# Shaping a minibinder against a DNA methyltransferase

The starting design is a 66-residue minibinder with two helices, and it has no reliably predicted way of sitting on its target, a class I SAM-dependent DNA methyltransferase from Gammaproteobacteria.

Starting binder: SERARRLRNDIELLQVIRGQGEQLLRDNRQSPKPNSPAGRERDRKLVAAIRRTEAAIRELQVQLAQ

Target: MTTPTDIAAFIAFWRDSSLKERSGAQGHFIALCRLPRIASPTEADPHGDWFTFKKGAKKTGGGDGWADAWRRHCFAWEYKGKHRDLNTALRQLQQYALELENPPLFIVSDLETIEIHTNFYNTVNVFHRLTLDDLTDSAQSNLLKWAFLEPDRLQPARMSSIVKPFLDNLQIFN

The predicted pose of the binder on its target:
Amino acid sequence: MTTPTDIAAFIAFWRDSSLKERSGAQGHFIALCRLPRIASPTEADPHGDWFTFKKGAKKTGGGDGWADAWRRHCFAWEYKGKHRDLNTALRQLQQYALELENPPLFIVSDLETIEIHTNFYNTVNVFHRLTLDDLTDSAQSNLLKWAFLEPDRLQPARMSSIVKPFLDNLQIFN
Amino acid sequence: SERARRLRNDIELLQVIRGQGEQLLRDNRQSPKPNSPAGRERDRKLVAAIRRTEAAIRELQVQLAQ
């Protein structure tokens, strides 16, 4: 991540923001890109081939698409308004996992909290919850940097032969 | 030690699996027809999966304490 001053400014703005999901989502995402000095989707990928907002919107025939932001081989990202159930956003991303090219991370946010959910093959999915204040901790803010740049660093330990049957028993209910 | 590390890792992952099972159970109990034959069967299977996971956690915790 960047300097403590840049992080503090991000936290102050988004803690005090009254923006609604649809008004604040892209601005929040762009501001997050600037913290680790990553070019925004429009700057990095003007044709929308691998890093874009509103992934799938055109293909759903005018619907909302599959994800608010998408970065190939890294994540699919969905926003909800403050105090809304982030599990709903997560289920939306999971519903479209194949269309989203099975990203290693599903990320959901209500503008104040960011949850990074893993989706690596042959692992038990885990998640990391980051509040605004957690961004001042370098270990926590690095999780966000790695989501953009090196998502494989978030891969959980591979399951032992002891654990895998228990996960398999649950996956039949999905 | 490597054994202890592996046991702690397995316990942690089983705790995550147990939580996923509990969420699935809550979702089923809040579905439109939780008391239908299909809903009751799903409930029974989820409870059993959670109980097996809990038993595995307890077994590994005993092994870790040794």

All structures and changes in binding here are computed, not measured. Substitutions are always in the binder, and each step is compared with the best design so far.

## Step 1

Q: Is the N9D, I17Q, R42E variant predicted to bind better or worse?

A: Worse. Each helix gains an acid, and helix 1 loses a hydrophobic side chain. Neither version has a dependable pose, so contacts cannot explain the drop.

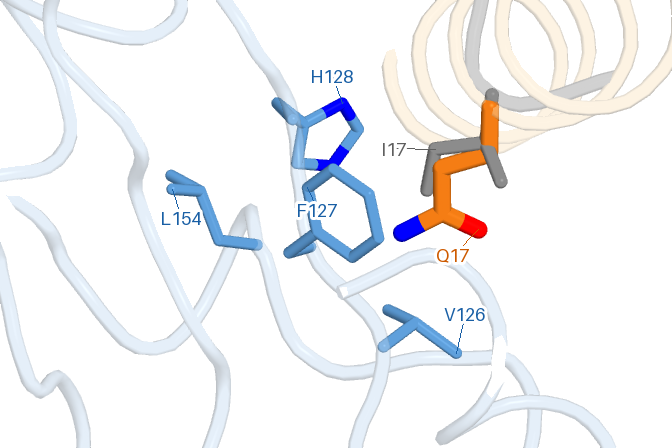
I17Q near target V126, F127, H128 and L154, with the old side chain gray, the new one orange and target residues blue. In every panel, a dashed line is a polar contact in that particular model; the description keeps to bonds found in a majority of the models.

## Step 2

Q: Assume L13I, L14N and L46Y are introduced. Is binding predicted to drop?

A: Yes. Helix 1 trades leucines for a beta-branched residue and an amide, while helix 2 gains a ring. Placement remains uncertain, and no single substitution can be blamed.

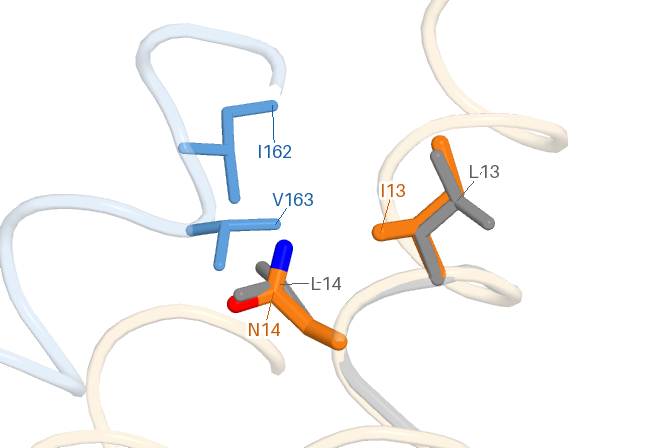
L13I and L14N near target I162 and V163.

## Step 3

Q: With L14D, V16L and R42V, does the modelled hold change?

A: Yes, it weakens. Helix 1 gains an acid and a longer hydrophobic side chain, and helix 2 loses a positive charge. There is no trustworthy interface to show why.

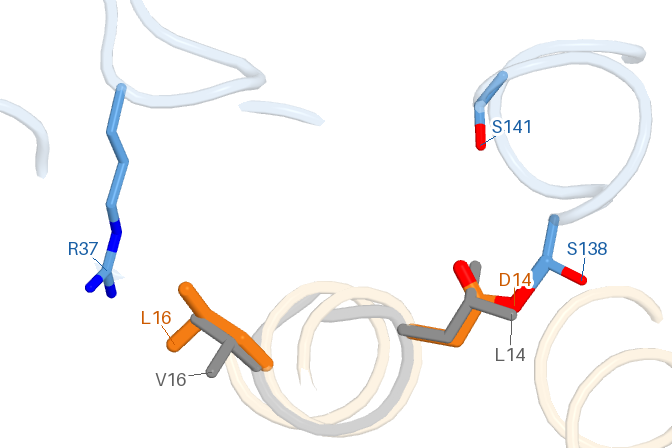
L14D and V16L with target R37, S138 and S141.

## Step 4

Q: Are R6I, D10L and L46M together likely to harm binding?

A: Yes, harm is predicted. Charged residues on helix 1 turn hydrophobic and a helix 2 leucine becomes more flexible, yet the binder still finds no definite site.

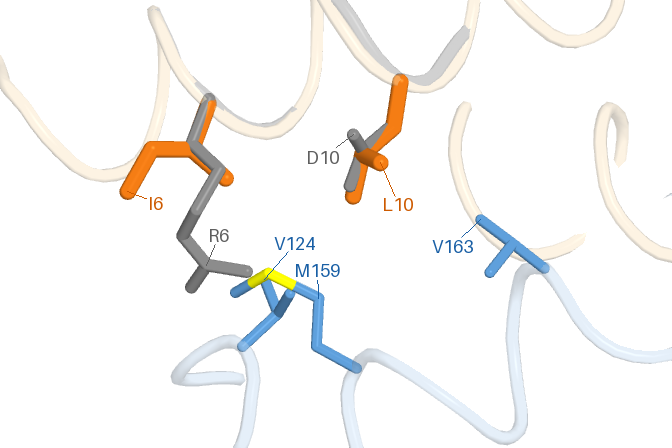
D10L and R6I near target V124, M159 and V163.

## Step 5

Q: Is the L24M variant a tighter or looser binder in the prediction?

A: Neither. This conservative helix 1 substitution leaves the pose unresolved, and the starting design stays.

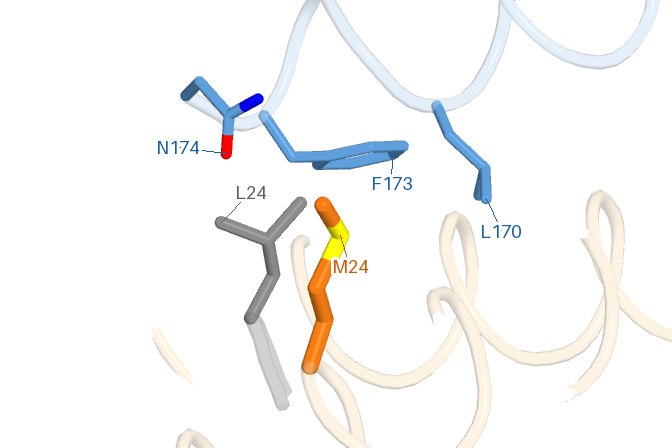
L24M beside target L170, F173 and N174.

## Step 6

Q: True or false: D10G, K45Q and A56L together lower predicted affinity.

A: True. Helix 2 loses a charge and gains bulk, and glycine may loosen helix 1, though without a credible pose that is conjecture.

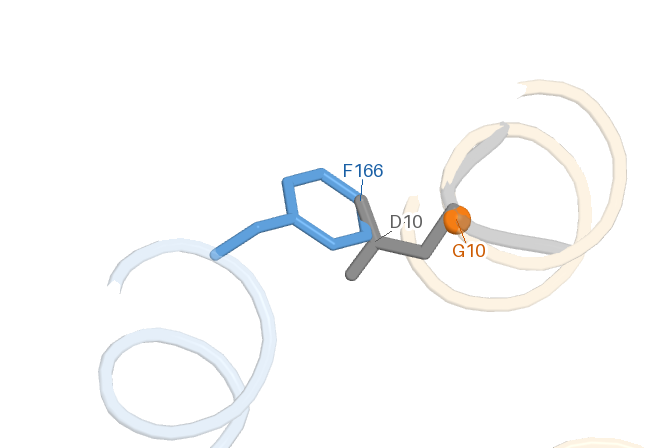
D10G with target F166.

## Step 7

Q: Should we expect better or worse binding from A49L?

A: About the same. The design with alanine has no clear placement, whereas leucine reaches from helix 2 to target N169, L170 and F173. These contacts bring no evident gain, and A49 stays.

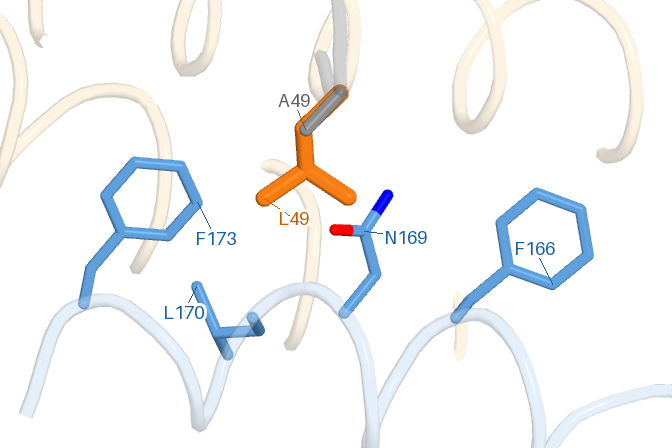
A49L beside target F166, N169, L170 and F173.

## Step 8

Q: Suppose we introduce L14F and L46A. Does predicted binding fall?

A: It does. Helix 1 gains a ring while helix 2 loses hydrophobic bulk. Neither design docks convincingly, leaving the cause open.

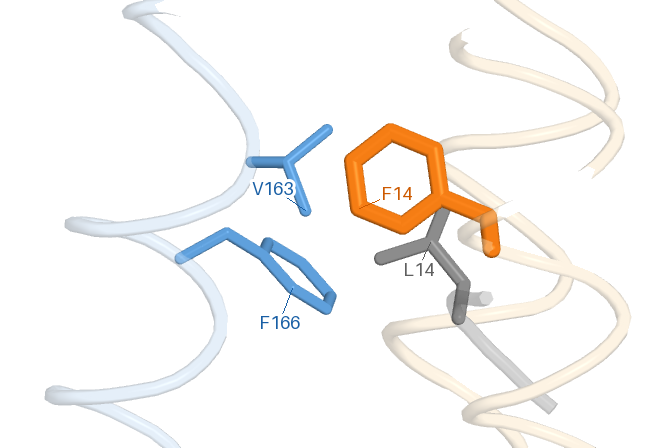
L14F near target V163 and F166.

## Step 9

Q: If we swap in Q15E and L24Y, is the hold expected to differ?

A: Yes, it improves, and both are carried forward. The previously unplaced helix 1 now settles: Y24 lies against target L170, F173 and N174 and hydrogen-bonds to N174. E15 makes no lasting contact. Tyrosine plausibly suits this partly hydrophobic, partly polar patch, but the pair shares the credit.

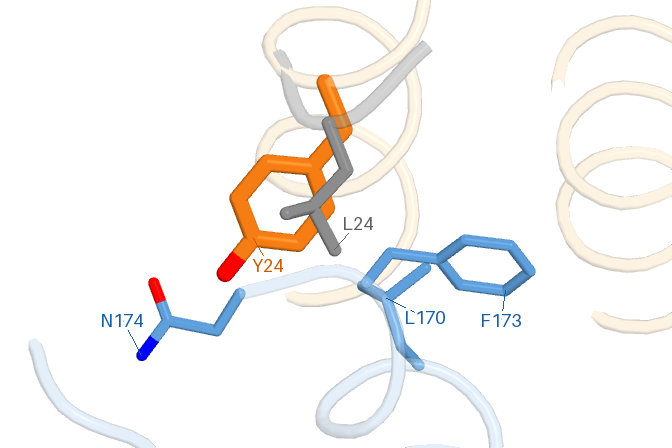
L24Y beside target L170, F173 and N174.

## Step 10

Q: Is T53V likely to be harmful?

A: Yes, predicted binding falls sharply. On helix 2, T53 only grazes target F166, yet replacing its hydroxyl with a methyl leaves the binder without a reliable pose. So light a contact does not explain the loss, and threonine stays.

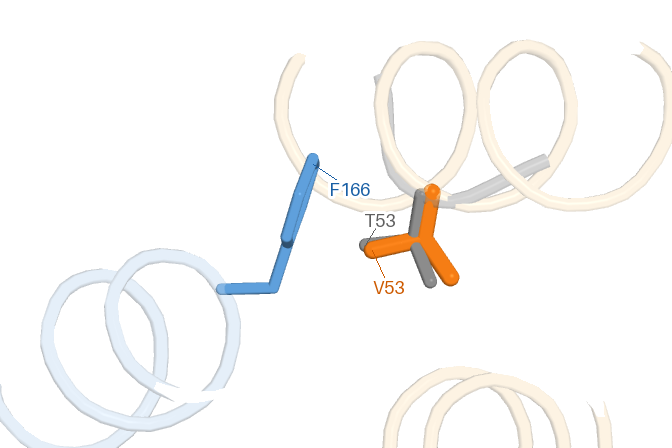
T53V beside target F166.

## Step 11

Q: Does L13Y make a tighter or looser binder in the model?

A: Much tighter, and it is kept. On helix 1, L13 rests against target V124 and M159. Y13 instead nestles among W146, L154, M159 and V163 and hydrogen-bonds to H128. The ring probably fills this hydrophobic pocket while its hydroxyl finds a polar partner.

The pose also shifts. Binder V16 and I17 leave target V124, binder N9 meets target R153, and binder E12 forms a salt bridge with that arginine. The backbone of binder E15 now hydrogen-bonds to target Q140.

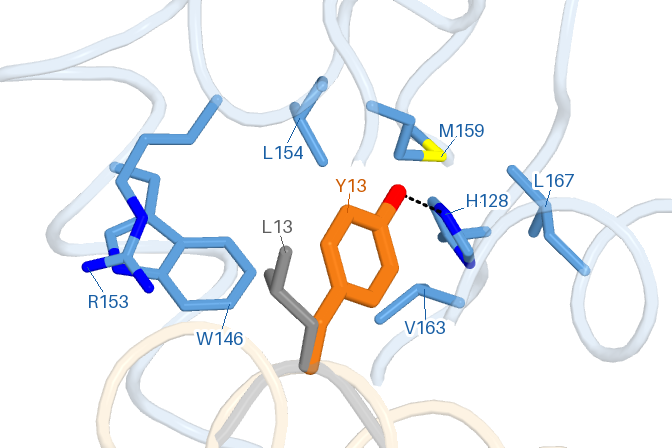
L13Y among target H128, W146, R153, L154, M159, V163 and L167.

## Step 12

Q: True or false: the G21Y, Q23N, T53V variant is predicted to bind less tightly.

A: False; it binds more tightly, and all three are carried forward. On helix 1, G21 hardly reaches target L170, whereas Y21 covers L170 and F173 and hydrogen-bonds to N169 and the F166 backbone. The shorter N23 keeps the hydrogen bond Q23 makes to target D134 but gives up R129 and T131. Binder R26 also loses its salt bridge to D134.

On helix 2, V53 now rests on target F166, as does binder R52. The new tyrosine is a plausible source of the gain, but it is not tested alone. T53V is damaging in step 10, so either its effect depends on context or its companions outweigh it.

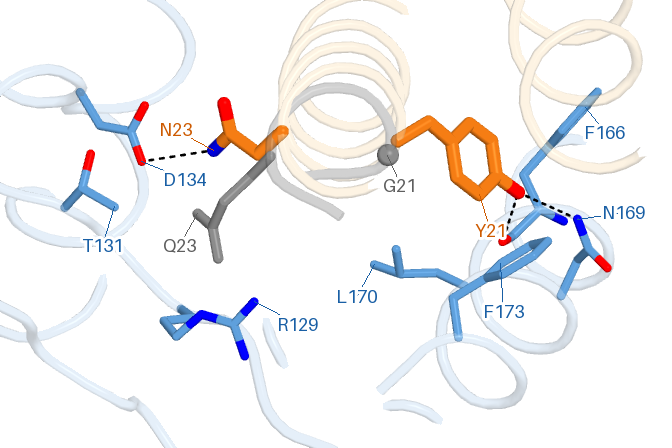
Q23N and G21Y with target R129, T131, D134, F166, N169, L170 and F173.

## Step 13

Q: Would K45H give better or worse predicted binding?

A: Far worse. K45 on helix 2 lies against target F173, and with histidine the whole pose becomes doubtful. Lysine's long, flexible chain may fit against that ring in a way the shorter, stiffer histidine cannot.

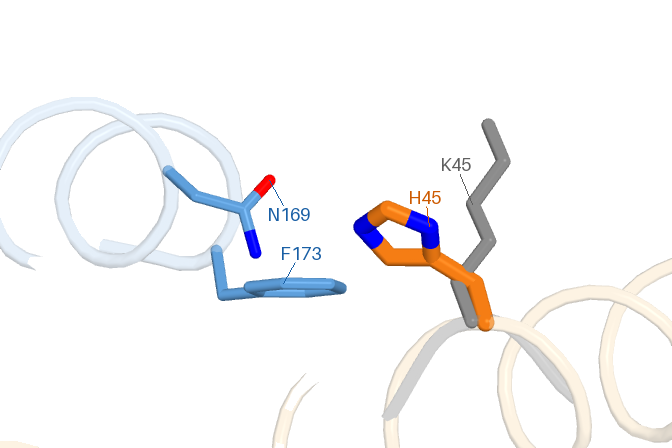
K45H near target N169 and F173.

## Step 14

Q: Assume Y24K is introduced. Is a drop predicted?

A: No, binding stays about level, and tyrosine is retained. K24 touches the same target L170, F173 and N174 and preserves the hydrogen bond to N174. A long side chain with a polar tip seems sufficient at this helix 1 position.

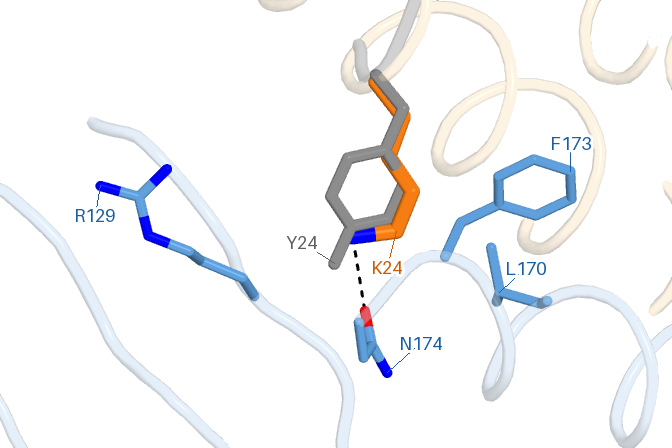
Y24K with target R129, L170, F173 and N174.

## Step 15

Q: With Y21R, R42K and K45D, does the computed hold change?

A: Yes, it weakens greatly, and the pose is no longer dependable. Binder Y21, R42 and K45 all contact target F173, and R42 also hydrogen-bonds to its backbone. Changing them together probably dismantles the packing around that ring from both helices, though their separate effects are unknown.

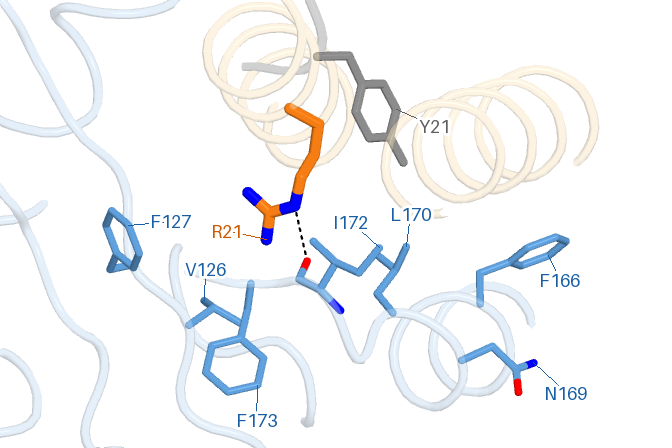
Y21R with target V126, F127, F166, N169, L170, I172 and F173.

## Step 16

Q: Is Q20N likely to harm binding?

A: Yes, severely, according to the prediction. From helix 1, Q20 lies against target H128 and L170 and hydrogen-bonds to Q140 and the R129 backbone. With N20, no convincing placement remains. Asparagine offers the same amide but is a methylene shorter, so reach probably matters.

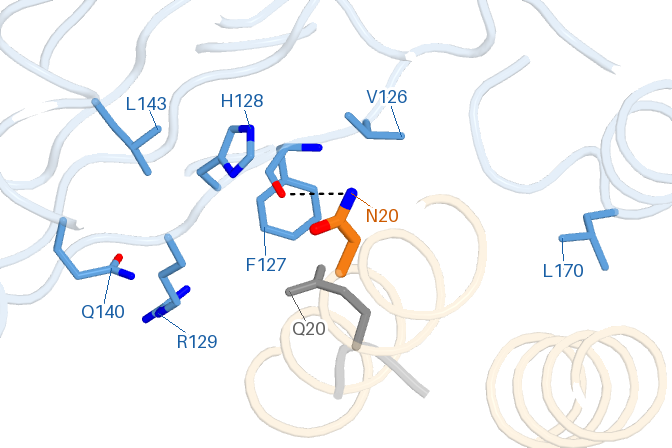
Q20N with target V126, F127, H128, R129, Q140, L143 and L170.

## What this target wants

The best design overall comes from step 12 and carries L13Y, Q15E, G21Y, Q23N, L24Y and T53V. Its modelled interface is well defined, and it is predicted to bind far better than the start.

Final binder: SERARRLRNDIEYLEVIRGQYENYLRDNRQSPKPNSPAGRERDRKLVAAIRRVEAAIRELQVQLAQ

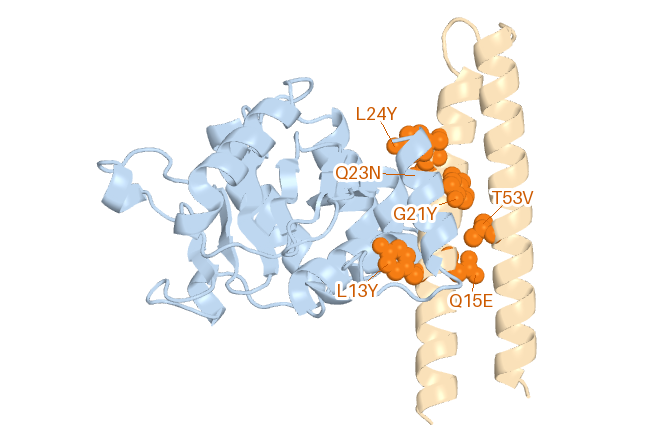
The final complex, with the target pale blue, the binder pale orange and side chains that differ from the start as orange spheres.

The predictions favor a helix 1 that combines hydrophobic packing with well-placed hydrogen bonds. The clearest preferences are tyrosine at binder position 13, in the pocket by target W146 and H128, and glutamine at 20, reaching target R129 and Q140. Tyrosine at 21 fits against the target helix bearing F166 and F173, although its evidence comes from combined substitutions. Position 24 accepts either tyrosine or lysine.

Around these, hydrophobic binder residues L14, V16 and I17 cover target V163, F166, L143, W146 and L167, while binder D10, E12 and N23 supply polar links to target S160, R153 and D134. Helix 2 surrounds target F173 with R42, K45 and L46, and target F166 with R52, V53 and A56.

The predictions argue against shortening Q20, placing histidine at 45, or replacing Y21, R42 and K45 together. They also caution against judging by contacts alone: A49L adds packing without a predicted gain, and T53V appears in both a large loss and an improvement.